# Side-chain chemistry of a minibinder against a family 25 glycosyl hydrolase

An exposed β-sheet poses a mixed chemical problem for a binder. Its nonpolar side chains need to be covered, while the backbone groups and charges around them need partners to replace any water they lose. The site considered here, on a family 25 glycosyl hydrolase from Eubacteriales, is such a surface, with aromatic and branched aliphatic residues lying among arginines and carboxylates. All structures and binding outcomes described here are computed predictions, and none comes from an experiment.

Target sequence: MKGIDVSHHNTVDWEAAKQAGLKFAMLRCGYGSDLKEQDDRNFEANVEACDRLGIPWGAYLYSYALNTENAKSELAHLLRLLKGKKPLFPVAIDMEDGDGYKEKHGMPSRQTLTDIIRTVCAGLQEAGYLAAYYVNKDWYNRMIYPEQLSEYVFWYARPGVEKPDEACALWQNEIMSTGGEWPGVETDGKNGSDTDISFQDFPTLVKNKGLNGWKIENPVSIDTTMDVHKARGQWYGVKCSAADPSKIELYAGTPDIVTVIPVRRTQTEQFFLVVPIGQPGQSTGIWTRYGGAEDTAARRFVFWIS

Starting binder sequence: KKFSREEMEEIMKDYEENMEEVMEQLFEKMKDDEGFKDMESEEEMYKELKEEFKNVEKQLKKKLEEIAEENEEED

This is the structural model for those sequences.
Amino acid sequence: MKGIDVSHHNTVDWEAAKQAGLKFAMLRCGYGSDLKEQDDRNFEANVEACDRLGIPWGAYLYSYALNTENAKSELAHLLRLLKGKKPLFPVAIDMEDGDGYKEKHGMPSRQTLTDIIRTVCAGLQEAGYLAAYYVNKDWYNRMIYPEQLSEYVFWYARPGVEKPDEACALWQNEIMSTGGEWPGVETDGKNGSDTDISFQDFPTLVKNKGLNGWKIENPVSIDTTMDVHKARGQWYGVKCSAADPSKIELYAGTPDIVTVIPVRRTQTEQFFLVVPIGQPGQSTGIWTRYGGAEDTAARRFVFWIS
Amino acid sequence: KKFSREEMEEIMKDYEENMEEVMEQLFEKMKDDEGFKDMESEEEMYKELKEEFKNVEKQLKKKLEEIAEENEEED
Repeated sequence: MKGIDVSHHNTVDWEAAKQAGLKFAMLRCGYGSDLKEQDDRNFEANVEACDRLGIPWGAYLYSYALNTENAKSELAHLLRLLKGKKPLFPVAIDMEDGDGYKEKHGMPSRQTLTDIIRTVCAGLQEAGYLAAYYVNKDWYNRMIYPEQLSEYVFWYARPGVEKPDEACALWQNEIMSTGGEWPGVETDGKNGSDTDISFQDFPTLVKNKGLNGWKIENPVSIDTTMDVHKARGQWYGVKCSAADPSKIELYAGTPDIVTVIPVRRTQTEQFFLVVPIGQPGQSTGIWTRYGGAEDTAARRFVFWIS
Repeated sequence: KKFSREEMEEIMKDYEENMEEVMEQLFEKMKDDEGFKDMESEEEMYKELKEEFKNVEKQLKKKLEEIAEENEEED
């Protein structure tokens, strides 16, 4: 998926950018501590435009943190600006030192810089967001410990090369100085922009996991909400419902442990038998899927053979 | 190898011994279904379910046979 990242430095004709094939945008929401004057003045308008045009978006904050107390204020800054919004891409902390602020104030240790990222990302996760961090190659190799950040999305700044030299989910592949551009996007009155590539389907991920303010919605309703314990001679009946019950699939994650037989379908419901065929002590997840769509697949309960 | 033809026969015997209990379990879940609104009594609803279970037996045998055949393919 191809996208851009923008801030108040950018003037964006969002309709033209979408017509040119834009699939997502990362929007700067502000910089530094939780002060209203440090909000990005274009953030709210950019969110409105992306939502109106159906352009998936994520947010980022440019960090000025020197310690984890500063990072807590930056977390609060992100959370305030995200309130009432439902991004479909990650929420990121931008870790760099483009204007030399961190260097001027005694560049924090490698561990402290890592802890700043972890403080923001863990707080975002606790609040239900898909958290990410952004660094370039130099920062990845010298200024942070990436092995301590593996649970967060990695947004890698590696412009002007054919492919990223580190595993990342989101890649800033061009900037103005490497020839980055997108139709309808200007930076400080000049043609050019930062461009990005996503290797992940974040909109599907966010919706399926109920992140970023999205509720998990499953087209299949099921009457069984707790794990089931049955002996091999004890079968279990399940009721499912959906708009088109002929499209309901109920299946075992491990088919050699449990088999599933459809019994009766009505206008709104499909009934199944869940038949244990494995051995005592075995278990399997019992899943639903709708119309063969893998993004509707969900584990509904675990079946235990006693 | 977990599932064999011997185990298939055990499962089918378990079905025969427990069919009534399973049908009662499903019947309790089905009683409020709109598909049964045209029937005069719960006895008629249960009779229809019992007829459907003849087809369930066929499906189960077929599915267990397929699993047993896949397991025999290993060597």

The 75-residue binder lays two helices across the sheet. Its Y15, V22, L26 and M30 in helix 1, and F53, V56, L60 and L64 in helix 2, cover a patch that includes target W235, I261, V263, F271, L273, V275 and I277. Around this patch, binder E10 pairs with target R232, binder K29 with target D223, and binder E48 and E52 with target R264. Each variant is made from, and compared with, the working design, meaning the best sequence up to that point.

## Y15K and Q59H

Together, Y15K in helix 1 and Q59H in helix 2 are predicted to destabilize the complex. In the working design, Y15 rests against target W235 and Q59 against target I261. The variant cannot be placed reliably on the target, so its contacts are unknown. Exchanging an aromatic ring for a flexible, charged chain may weaken packing on the tryptophan, although the histidine could also contribute. Neither mutation is kept.

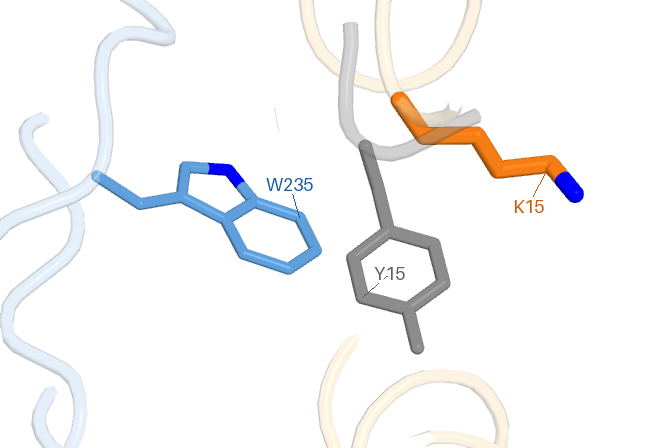
Y15K is shown beside target W235, with the old side chain in gray, the new one in orange and the target in blue. Throughout, dashed lines are the polar contacts of just the one model drawn; the text goes by what most predictions agree on, which may be fewer bonds.

## L60Y

The helix 2 mutation L60Y is expected to reduce affinity and is set aside. L60 sits among target W235, I261 and V275, a nonpolar group well suited to leucine. No dependable arrangement emerges for the tyrosine. Its larger, rigid ring plausibly crowds these neighbours, and its hydroxyl may lack a partner.

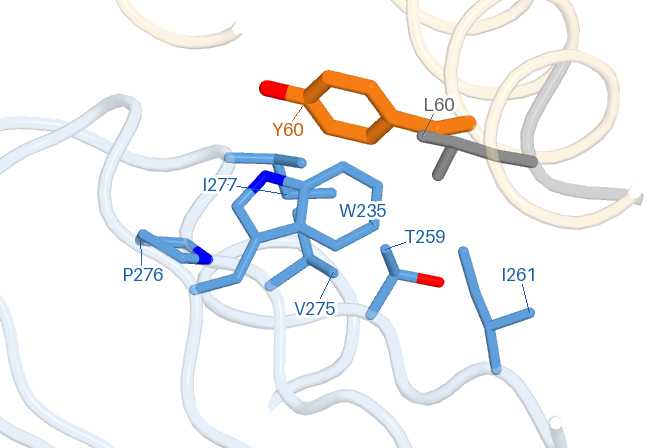
L60Y is shown among target W235, T259, I261, V275, P276 and I277.

## L26K

A large loss of affinity is predicted for L26K in helix 1. The leucine lies over target G237, V263, F271 and L273, within the hydrophobic patch. Although the variant's binding geometry is uncertain, a lysine in the same place would have to shed water from its charged amine with little compensation. The working design retains L26.

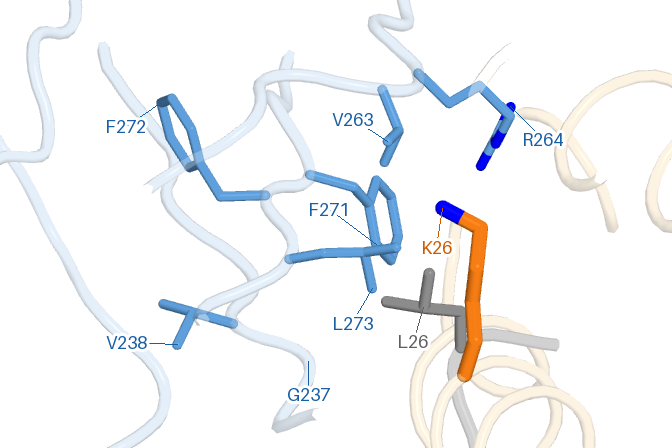
L26K appears with nearby target residues, including G237, V263, F271 and L273.

## K2Y and Y15I

Combining K2Y in the N-terminal loop with Y15I in helix 1 is predicted to destabilize the complex, and both are discarded. K2 only grazes target Q279, whereas Y15 packs against target W235. Neither replacement can be positioned with confidence. Isoleucine preserves hydrophobicity, so this result and the earlier lysine variant are consistent with a preference for a flat ring at position 15. Each includes a second mutation, however, which leaves that inference tentative.

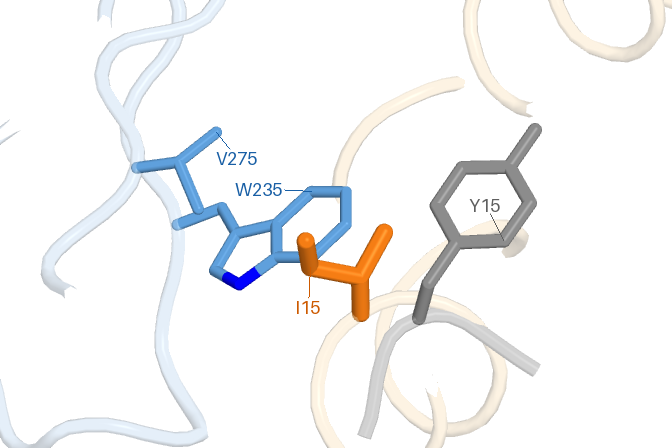
Y15I is shown near target W235 and V275, with the variant superimposed on the earlier design's pose.

## V56G

With V56G in helix 2, affinity is expected to fall. V56 fits against target I261, V263 and L273, and glycine has no side chain to fill that space. Glycine also tends to loosen helices. Either effect could explain the result, and the modelled complex is too uncertain to distinguish them. Valine stays.

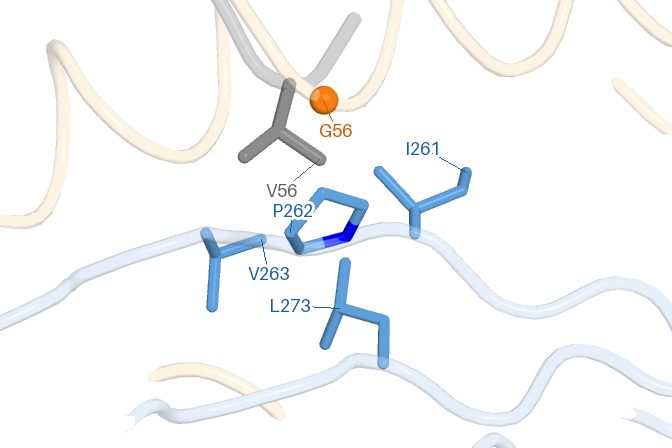
V56G is shown opposite target I261, P262, V263 and L273.

## K29T

K29T, late in helix 1, is predicted to destabilize the complex and is not adopted. The lysine forms a salt bridge with target D223, lies against target G237 and hydrogen-bonds to that glycine's backbone. The threonine's placement is unresolved, but a short, neutral side chain cannot supply the ion pair and probably lacks the reach for the backbone bond.

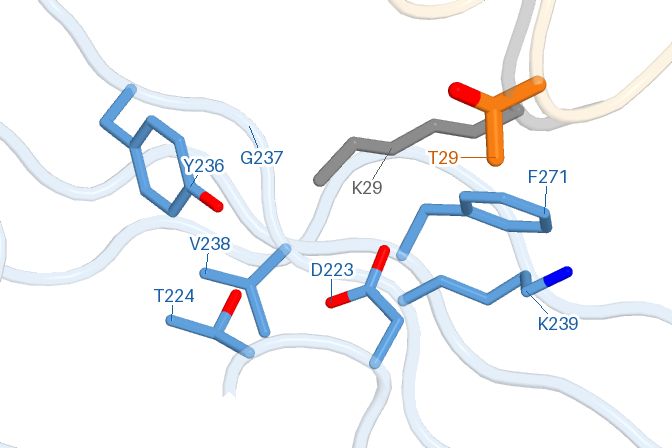
K29T is overlaid on the earlier design's pose, near target residues including D223, G237 and K239.

## M30K and E34F

The variant carrying M30K in helix 1 and E34F in the loop between the helices is expected to reduce affinity sharply. M30 packs against target R264 and F271, while E34 has no persistent partner. No trustworthy structure is available for the variant. Lysine would bring a positive charge close to the arginine and replace a nonpolar contact with the ring, which is a plausible cost, but its effect cannot be separated from that of E34F. The pair is rejected.

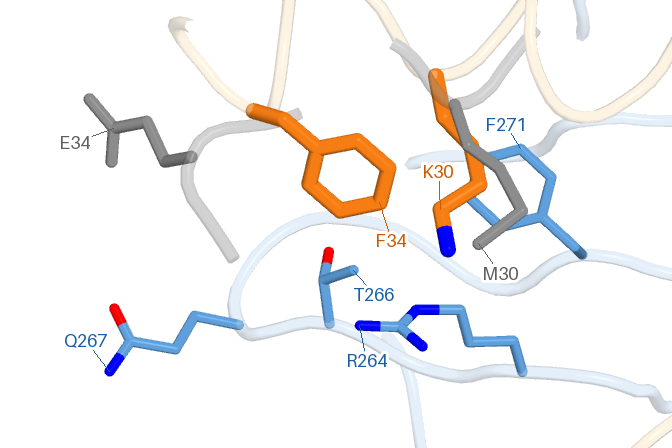
M30K and E34F are shown with target R264, T266, Q267 and F271.

## L49N

Predicted stability of the complex declines with L49N in helix 2. L49 makes only glancing contact with target V263, and the asparagine cannot be located reliably, so the contacts do not explain the result. A polar residue with lower helix propensity might disturb the binder's own fold. The starting sequence remains the working design.

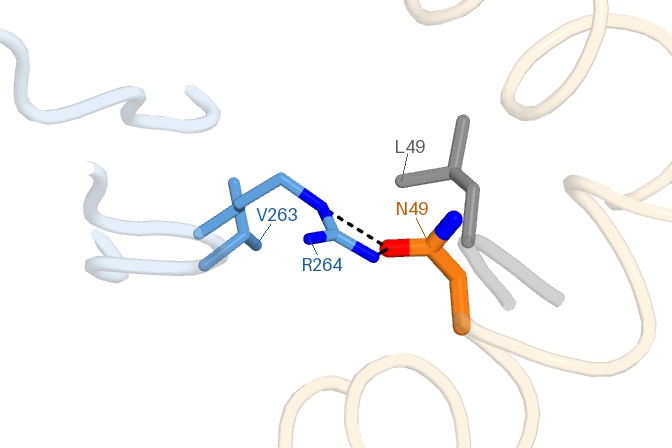
L49N is shown near target V263 and R264.

## E7D

E7D, early in helix 1, is expected to enhance affinity. The glutamate hydrogen-bonds to target Q279, whereas the aspartate, shorter by one methylene, forms a salt bridge with target R232. The binder's charge is unchanged, so the benefit probably comes from presenting the carboxylate to a charged partner in place of a neutral one. D7 enters the working design.

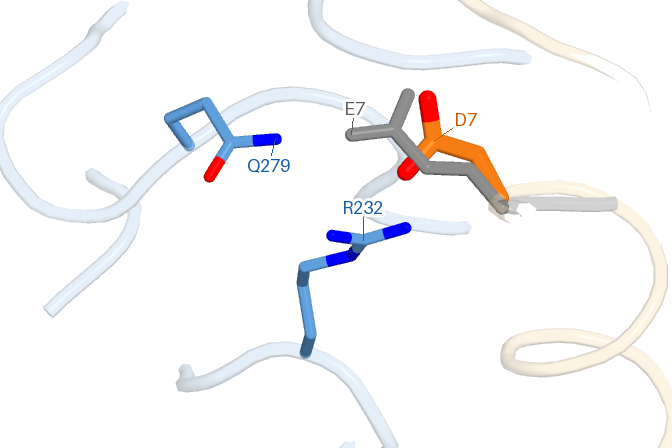
E7D is shown with target R232 and Q279.

## L64F

Introducing L64F into helix 2 is predicted to destabilize the complex. Both leucine and phenylalanine contact target I277. In the variant, binder V56 gains packing on target I261, but binder K63 loses both its contact with I261 and its hydrogen bond to the backbone of target V260. The bulkier ring may shift the helix at its neighbour's expense. L64 is retained.

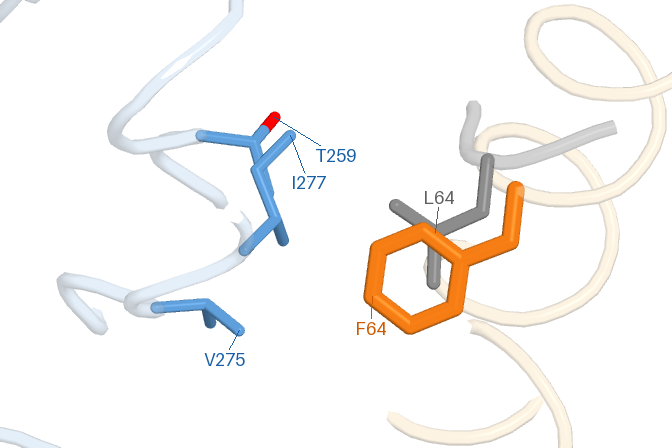
L64F is shown beside target T259, V275 and I277.

## D14Y and L26Q

The helix 1 mutations D14Y and L26Q are together predicted to destabilize the complex severely. Y14 keeps the aspartate's contact with target G233 and extends to Q234. Q26 still meets target G237 and hydrogen-bonds to the backbone of F272, but gives up the leucine's packing on V263. Elsewhere, packing against target R232 passes from binder I11 to D7, and hydrogen bonds disappear between binder Q25 and the target G237 backbone and between binder D33 and target T266.

Given the similar result for L26K alone, polarity at position 26 is the likelier cause, although D14Y is not tested separately. A new hydrogen bond need not repay the loss of hydrophobic burial. Neither mutation is carried forward.

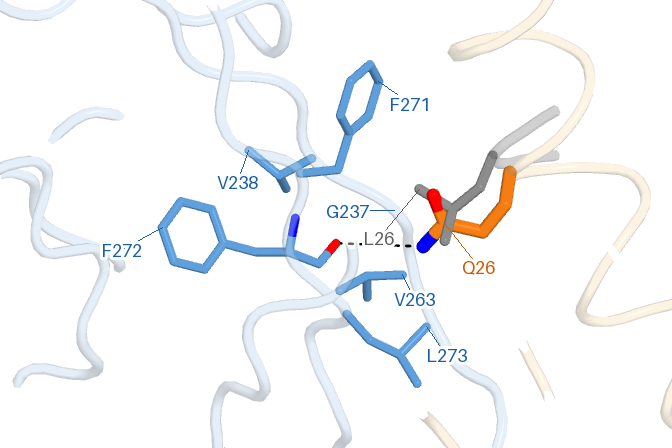
L26Q is shown among target residues including G237, V263, F271 and F272.

## E34R and F36H

The loop mutations E34R and F36H leave predicted affinity essentially unchanged. In the working design, E34 brushes target T268 and F36 rests on target R264, while neither replacement holds a lasting contact. Binder D14 also loses its contact with target G233, and binder D33 parts from target T266. These losses may be offset by new packing of binder N18 on target W235 and binder L26 on target F271. The working design stays as it is.

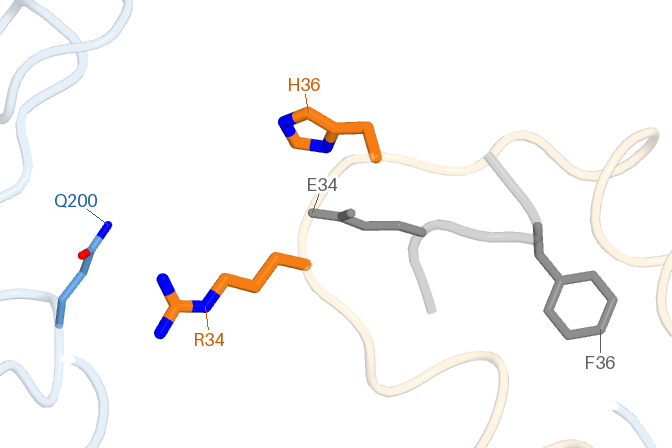
E34R and F36H are shown with target Q200, with the old binder superimposed on the new pose.

## E52D

Shortening a helix 2 side chain through E52D is predicted to stabilize the complex. Either acid packs against target R264 and forms a salt bridge with it, so the direct contacts do not account for the difference. Binder V22, D33 and F36 gain packing on target Y236, E269 and T266, respectively, while binder M30 and D33 lose packing on target R264 and T266. Aspartate may hold the same ion pair with less conformational freedom to surrender, or allow the binder to settle differently. D52 joins D7 in the working design.

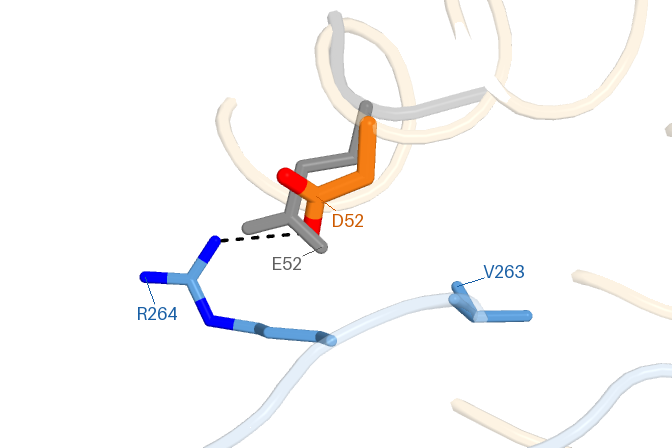
E52D is shown next to target V263 and R264.

## G35E and E70R

Affinity is expected to rise when G35E in the connecting loop is combined with E70R near the end of helix 2. Neither original residue engages the target consistently. E35 now forms a salt bridge with target R264 and lies against T266, while R70 pairs with target D256. Binder D7 and D33 gain packing on target R232 and T266, respectively, although binder D33 and F36 lose contact with target F271. Both mutations supply complementary charge at the rim of the site, and either or both may be responsible. They are adopted together.

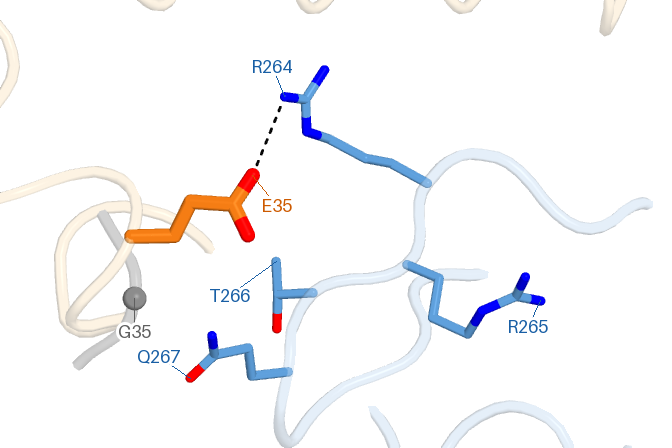
G35E is shown alongside target R264, R265, T266 and Q267.

## K29L and M30A

The adjacent helix 1 mutations K29L and M30A are expected to reduce affinity. L29 packs against target G237, V238 and F271 and makes a backbone hydrogen bond with K239. It forfeits the lysine's packing on target D223 and K239, its salt bridge to D223 and its hydrogen bond to the G237 backbone. A30 still touches target F271, with a much smaller side chain. Further away, binder D14 and Q59 gain contact with target G233 and P262, while binder N18 loses target G233 and W235, and binder V22 loses target Y236.

Read alongside K29T, the result suggests that nonpolar packing does not replace the lysine's polar interactions, though M30A may share the cost. This pair is not kept.

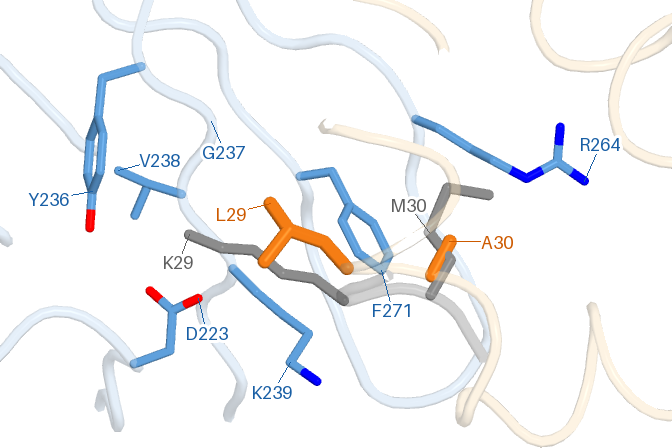
K29L and M30A are shown with target residues including D223, G237, V238, K239 and F271.

## The design with E7D, G35E, E52D and E70R

The best design overall carries E7D, G35E, E52D and E70R. It is predicted to form a far more stable complex than the starting binder, and its interface is modelled with confidence.

Final binder sequence: KKFSREDMEEIMKDYEENMEEVMEQLFEKMKDDEEFKDMESEEEMYKELKEDFKNVEKQLKKKLEEIAERNEEED

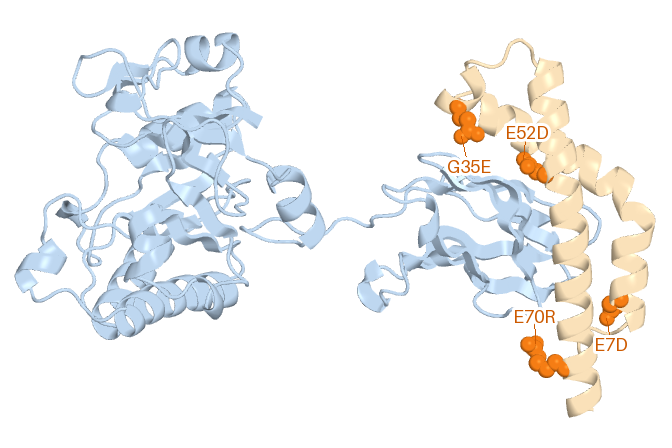
The whole final complex shows the target in pale blue and the binder in pale orange, with the side chains changed by E7D, G35E, E52D and E70R as orange spheres.

## What the predictions favor at this site

At the centre, the predictions favor aliphatic side chains of moderate size. Binder L26 covers target G237, V263 and F271, and is the position whose single mutation costs most. Binder V56, L60 and L64 continue the nonpolar surface over target I261, V263, W235, V275 and I277. An aromatic residue at binder position 15, against target W235, and methionine at position 30, against target F271, also appear worth preserving, although that evidence comes only from paired mutations.

At the rim, the predictions favor complementary charges of suitable reach. Binder K29 serves target D223 and the G237 backbone, and aspartate is preferred to glutamate at binder positions 7 and 52, facing target R232 and R264. Binder E35 and R70, supported only as a pair, add salt bridges to target R264 and D256.

The changes to avoid are charged or polar residues at binder position 26, glycine at 56, bulky aromatic rings at 60 or 64, loss of the lysine at 29, and asparagine at 49 despite that position's marginal contact. Predicted affinity for this target is best served by conserving the hydrophobic centre and refining the ion pairs around it.